# Minibinder swaps against bacterial 30S ribosomal protein S23

A glutamate sits on a helical face of bacterial 30S ribosomal protein S23, between a pair of arginines and a patch of nonpolar side chains. A 68-residue minibinder is modelled against this face. All structures and binding effects described here come from computation, and none is measured in a laboratory.

Target: MYTDFTQMPVWKKGMDIAVDVFFISNSLPRKEDYALTSQIRRSAESISANISEGFGRAETKDKTMFYKFSRGYETKNHLIYGNLVRYFELEKTQIIIAQIERLIHELNKIIKTLESNLPPTSHP

Starting binder: MKEVIKILKEAYDSMWDIADEALEAYNNGKIDEEEVRKRIYKMYYIAVLIELAIMKAIRELKKEEEKE

Predicted structure:
């Protein structure tokens, strides 16, 4: 059991993804400074931020919500878009997307475990 | 609590200056790529801490609004 969110492998993976996204986006044209560049960097930073928030939440339903938010789908979408419009090299994009997919897999395991421990308490 | 949230958002926006300073030092030959990566990692760690503080401040603001 981890005592601090910085010890979590998924948190460390999120940080590595954010750094890698920073470098791939550094080559974007200046017209994207307040568009794609800003959007992809903020979305990548939010991966680890949401993991940290989920770690700190006491209630299982809150933990689950923030771990779902942290799966990096927005960052993946920005990487796909950047590749389609030829801003990014395909090989570099595929490497980062593969890391996001591994992160999603690990987060889904955590979410499944948390959801299996929820009491059967309420109906919609 | 609205003023605390505003200050934290300004801090968040300003932390990106760390990235600009690191890239400038790299382009001027003062640091290598490994050092740029370390500085960007530290910037993102600070960003995570600021984001956590903002989320907490928003929760406190909502509690105050619900009392009204």
């Amino acid at each position: 059991m981890y005592t601090d969110f910085t010890q979590m492998p998924v948190w460390k993976k999120g940080m590595d993804i954010a750094v890698d996204v920073f470098f791939i986006s550094n080559s974007l044209p200046r017209k994207e400074d307040y568009a794609l560049t800003s959007q992809i960097r903020r979305s990548a930073e939010s991966i680890s931020a949401n993991i940290s928030e989920g770690f700190g939440r006491a209630e299982t339903k809150d933990k689950t919500m923030f771990y779902k938010f942290s799966r990096g789908y927005e960052t993946k979408n920005h990487l796909i878009y950047g590749n389609l419009v030829r801003y990014f090299e395909l090989e570099k994009t595929q490497i980062i997307i593969a890391q996001i997919e591994r992160l999603i897999h690990e987060l889904n395991k955590i979410i499944k475990t948390l959801e299996s421990n929820l009491p059967p308490t309420s109906h919609p | 609590m609205k003023e605390v949230i505003k200050i934290l958002k300004e801090a968040y926006d300003s932390m990106w200056d760390i990235a600009d300073e690191a890239l400038e030092a790299y382009n001027n030959g003062k640091i290598d790529e490994e050092e740029v990566r370390k500085r960007i990692y530290k910037m993102y760690y600070i960003a995570v801490l600021i984001e956590l503080a903002i989320m907490k401040a928003i929760r406190e603001l909502k509690k105050e609004e619900e009392k009204e």

The glutamate is target E45. Binder helix 1 lies near target F22 and R41, while helix 2 runs from target F23 past V19 and E45 to E53. Each mutant is compared with the parent, the best design up to that point.

## Y41→H

Binder Y41, in helix 2, rests on target M15 and V19. The histidine mutant ranks worse and is dropped. H41 touches the same residues, and binder W16 and Y45 pick up target E45 and T6, respectively. The smaller, more polar ring probably covers the nonpolar patch less well.

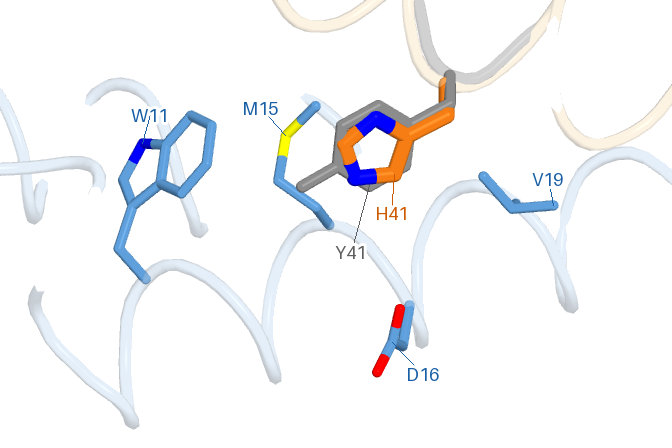
Y41→H beside target W11, M15, D16 and V19, with the old side chain gray, the new one orange and target residues blue. Only one of the repeated predictions is pictured each time, with dashes for its possible hydrogen bonds; the text counts only contacts that most of the models share.

## Y45→F

Binder Y45, a turn further along, lies against target W11. Removing its hydroxyl leaves predicted affinity essentially unchanged, so the parent stays. F45 keeps W11 and adds target T6, suggesting that the hydroxyl contributes little.

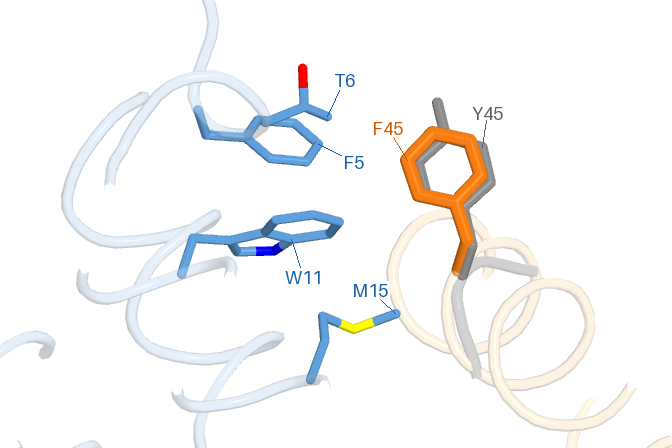
Y45→F with target F5, T6, W11 and M15.

## W16→F + Y44→F + A47→L

Binder W16, in helix 1, touches target R41. In helix 2, Y44 covers target M15, A18, V19 and E45, and A47 also meets E45. This mutant ranks better and becomes the parent.

F16 and L47 retain the old partners, while F44 adds target F22. Binder Y12 gains target R42, and binder V48 loses target F5. Removing a hydroxyl from a greasy site and filling space beside E45 could both help, but the swaps cannot be credited separately.

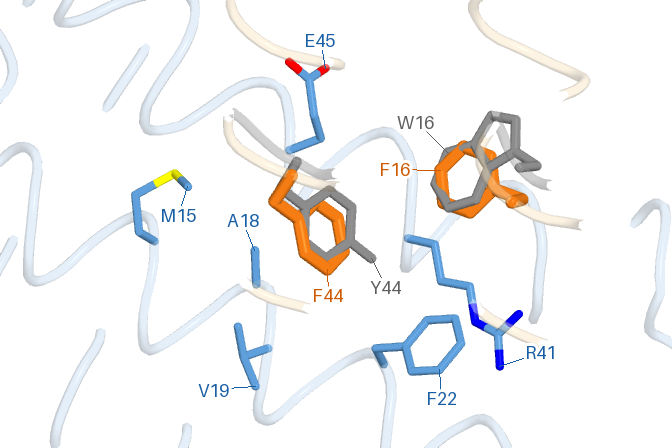
Y44→F and W16→F with target M15, A18, V19, F22, R41 and E45.

## D20→E

Binder D20, in helix 1, forms a salt bridge with target R41. Predicted affinity is lower with glutamate, and aspartate stays. The bridge survives, so the contacts do not explain the decline, though a longer side chain may cost more to hold in place.

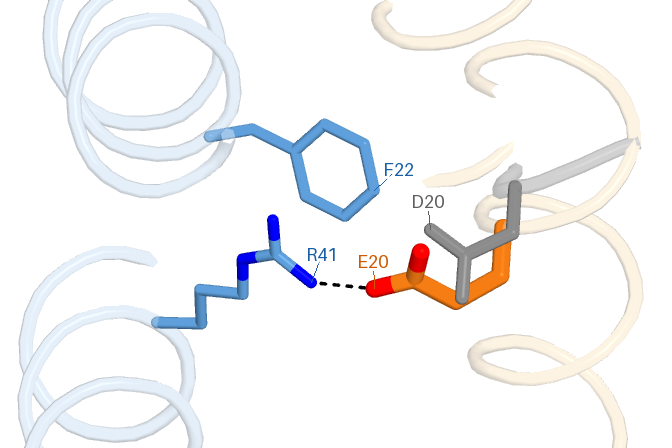
D20→E with target F22 and R41.

## F44→Y + L47→D + M55→L

Binder F44 occupies the nonpolar patch, L47 leans on target E45, and M55, later in helix 2, touches target E53. The combination ranks far worse and is discarded. The complex has no reliable modelled arrangement. Repulsion between binder D47 and target E45 is a plausible cause, although the other swaps may contribute.

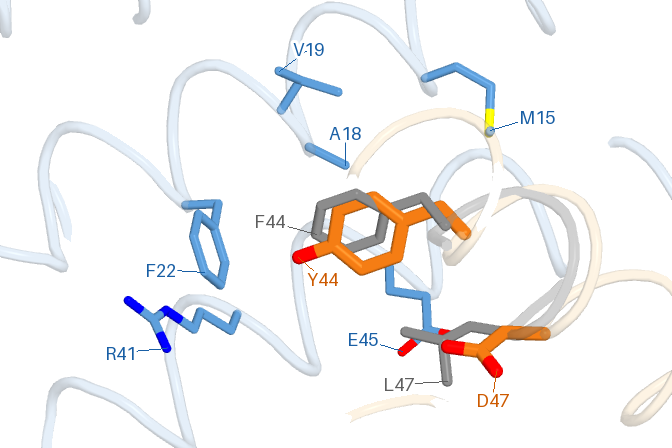
F44→Y and L47→D with target M15, A18, V19, F22, R41 and E45.

## L47→V

This swap shortens binder L47, which lies against target E45. Predicted affinity is much lower, and leucine is retained.

V47 still touches E45, but binder Y12 loses its hydrogen bond and packing there, and binder F16 leaves target R41. New contacts from binder E33 to target F23 and binder V48 to target F5 do not compensate. Leucine's reach may support the neighboring helix 1 contacts, and valine is also a poorer helix former.

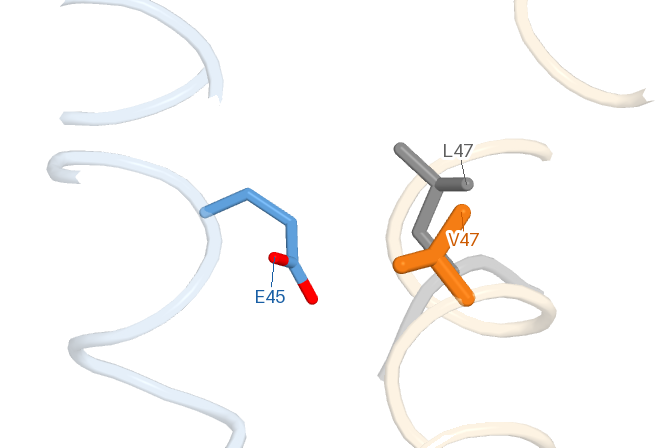
L47→V next to target E45.

## Y41→R

Arginine replaces the binder tyrosine that covers target M15 and V19. The mutant ranks worse, leaving the parent in place. Binder R41 keeps both contacts and adds a salt bridge to target D16. That charge pair apparently does not make up for the loss of a broad ring.

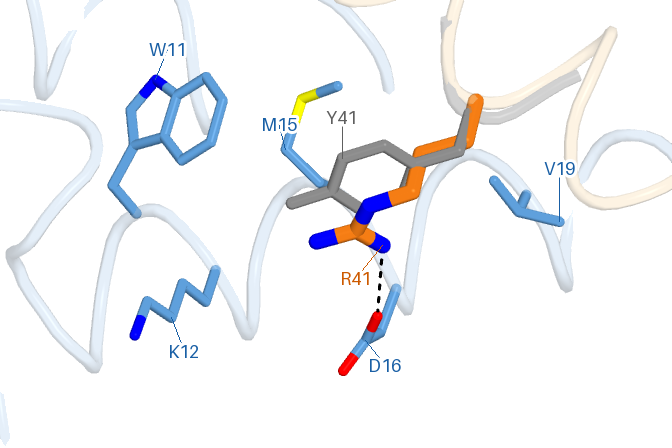
Y41→R with target W11, K12, M15, D16 and V19.

## Y41→I

Here binder Y41, over target M15 and V19, gives way to a branched aliphatic residue. Predicted affinity is far lower, and the swap is not kept. The binder cannot be placed with confidence. Hydrophobicity alone seems insufficient, perhaps because isoleucine lacks the ring's reach and flat surface.

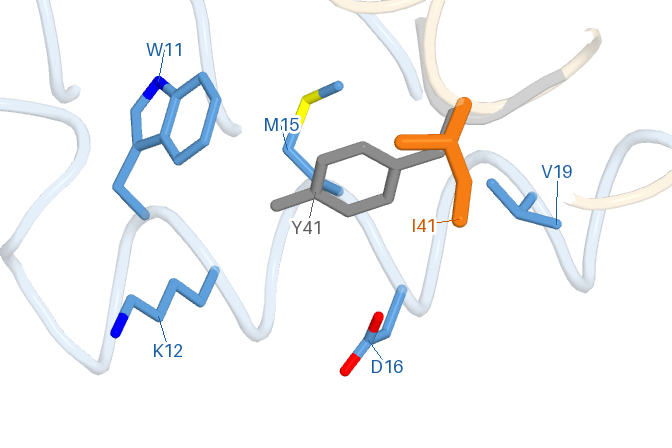
Y41→I with target W11, K12, M15, D16 and V19.

## R37→V + F44→L + R59→Y

All three positions are in binder helix 2. R37 pairs with target D20 and touches F23, F44 covers the nonpolar patch, and R59 pairs with target E53 near the like-charged R57. The mutant ranks far worse and is set aside.

Both salt bridges disappear. V37 touches target V19 and F23, Y59 finds no lasting partner, L44 loses target F22, and binder Y41 loses target V19. Lost charge pairing and thinner packing may share the blame.

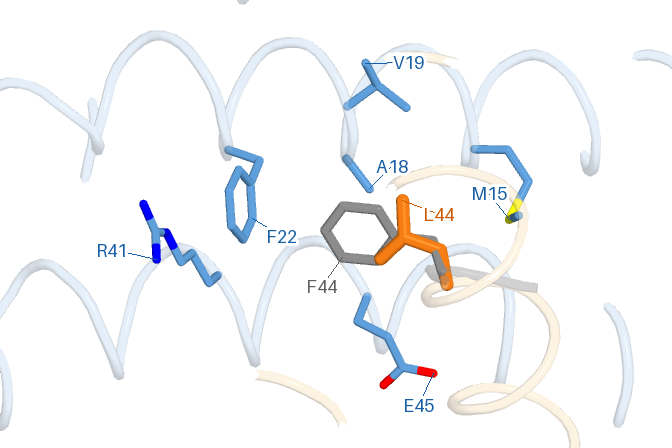
F44→L with target M15, A18, V19, F22, R41 and E45.

## L52→A

Binder L52, in helix 2, nestles among target F5, S52 and E53. With alanine, predicted affinity is much lower, so leucine stays. No dependable binding geometry emerges, which suggests that leucine's bulk anchors this end of the interface.

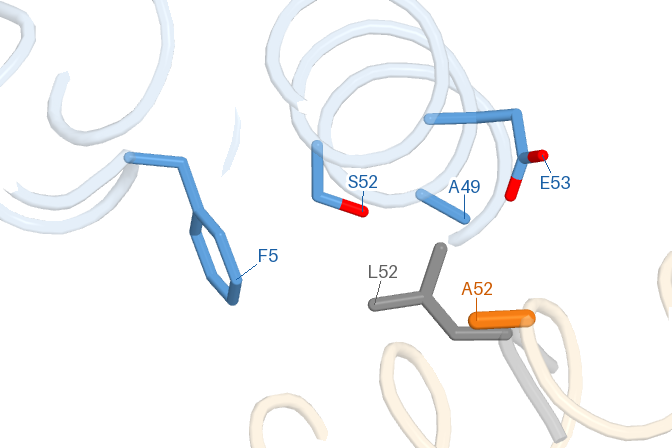
L52→A with target F5, A49, S52 and E53.

## L47→H

A polar ring replaces binder L47 against target E45. This mutant ranks far worse and is not carried forward.

H47 touches E45 and hydrogen bonds to it, and binder E33 gains target F23. However, binder Y12 no longer packs against E45, binder V48 loses its backbone hydrogen bond to E45, and binder F16 leaves target R41. As with valine, the swap appears to unsettle contacts that leucine supports.

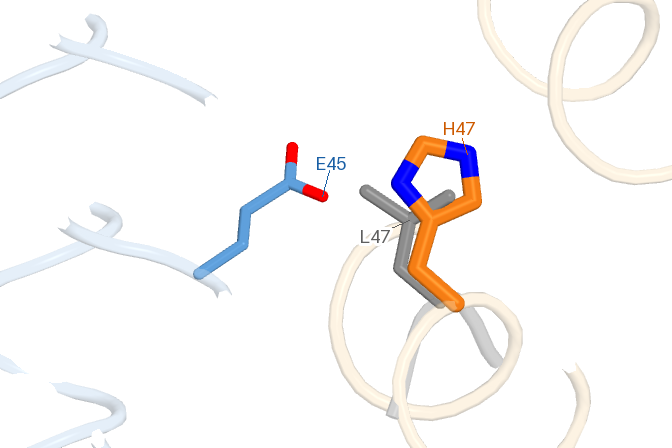
L47→H next to target E45.

## F44→N + Y45→V + L52→S

Binder F44 sits on the patch around target V19, Y45 on target W11, and L52 beside target F5. Predicted affinity for the mutant is far lower, and the parent stands. Its placement on the target is uncertain. Stripping large side chains from all these sites probably removes too much nonpolar surface, though their shares are unknown.

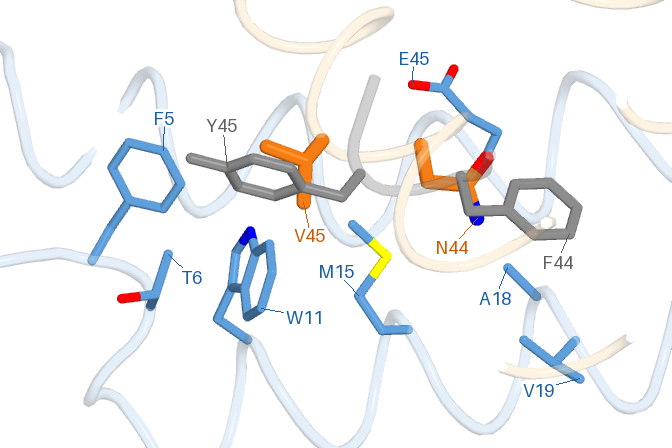
F44→N and Y45→V with target F5, T6, W11, M15, A18, V19 and E45.

## F44→I

Binder F44 touches target M15, A18, V19, F22 and E45. The isoleucine mutant ranks better and takes over as parent.

I44 keeps the nonpolar partners but no longer touches E45, while binder E33 gains target F23. A compact branched side chain may fit the patch without crowding the glutamate. Shape may matter too, since leucine lost F22, although other swaps accompanied it.

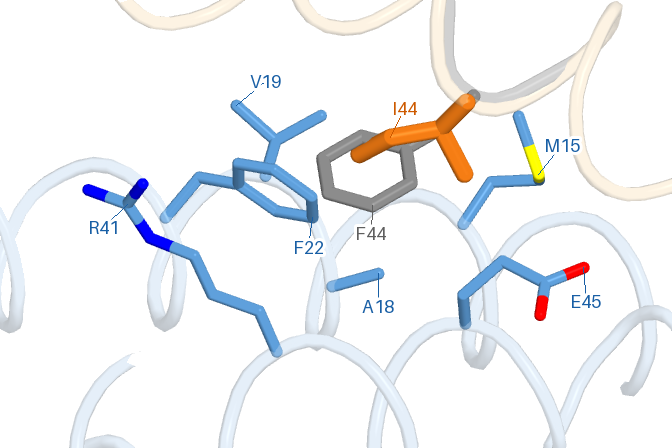
F44→I with target M15, A18, V19, F22, R41 and E45.

## Y41→W

This swap enlarges the binder ring lying on target M15 and V19. The mutant ranks about level with the parent, so tyrosine stays. W41 keeps both partners and also reaches target W11. Given the histidine, arginine and isoleucine results, a large aromatic ring seems to be what suits this position.

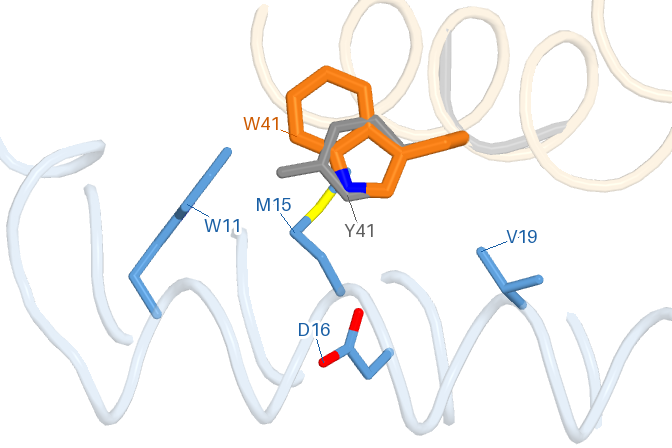
Y41→W with target W11, M15, D16 and V19.

## E51→H

Binder E51, in helix 2, touches target A49 and holds its negative charge close to target E45. Predicted affinity is higher with histidine, and this mutant becomes the parent.

H51 hydrogen bonds to E45 and packs against target E45, S46 and A49. The gain likely comes from exchanging repulsion for a hydrogen bond and broader packing. Unlike H47, this histidine replaces an ill-matched charge rather than a supporting leucine.

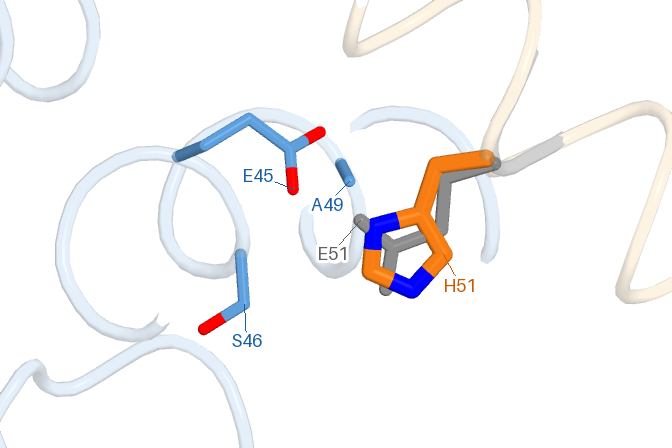
E51→H with target E45, S46 and A49.

## Y12→P + L23→V + R59→Y

In binder helix 1, Y12 packs against and hydrogen bonds to target E45, and L23 touches target N26. Binder R59 pairs with target E53 and lies against R57. The mutant ranks far worse, and the parent is kept.

Neither P12 nor Y59 holds a stable target contact, and V23 shifts to target F22. Binder D13 and D20 lose their salt bridges to target R42 and R41, respectively, and binder F16 leaves R42. Proline may distort helix 1, but its effect is not isolated.

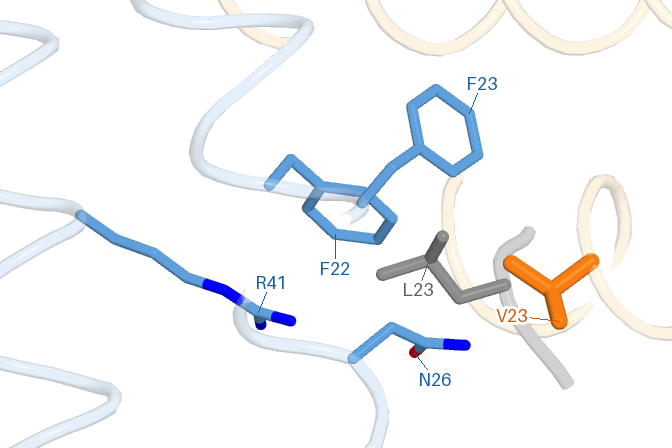
L23→V with target F22, F23, N26 and R41.

## The final design

The best design carries W16→F + Y44→I + A47→L + E51→H. It ranks far better than the start, and its interface is predicted with confidence.

Final binder: MKEVIKILKEAYDSMFDIADEALEAYNNGKIDEEEVRKRIYKMIYILVLIHLAIMKAIRELKKEEEKE

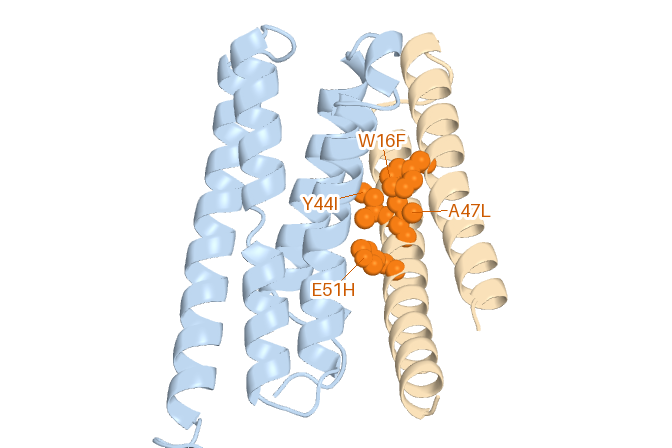
The final complex, with the target pale blue, the binder pale orange and side chains that differ from the start as orange spheres.

## What the target wants from a binder

Around target E45, the predictions favor hydrogen bonds from binder Y12, H51 and the V48 backbone, with leucine at binder position 47. On the patch of target M15, A18, V19 and F22, they favor isoleucine at binder 44 and tyrosine or tryptophan at 41. Tyrosine and phenylalanine serve about equally at binder 45 against target W11, and binder L52 appears to anchor the region near target F5.

The favored design also pairs binder D13, D20, R37 and R59 with target R42, R41, D20 and E53, respectively. Of these, only binder D20 is tested alone, and aspartate outranks glutamate.

The predictions argue against negative charge near target E45, valine or histidine at binder 47, a small or nonaromatic residue at 41, and a truncated side chain at 52. An added salt bridge or hydrogen bond does not by itself raise predicted affinity when it comes at the expense of well-fitted packing.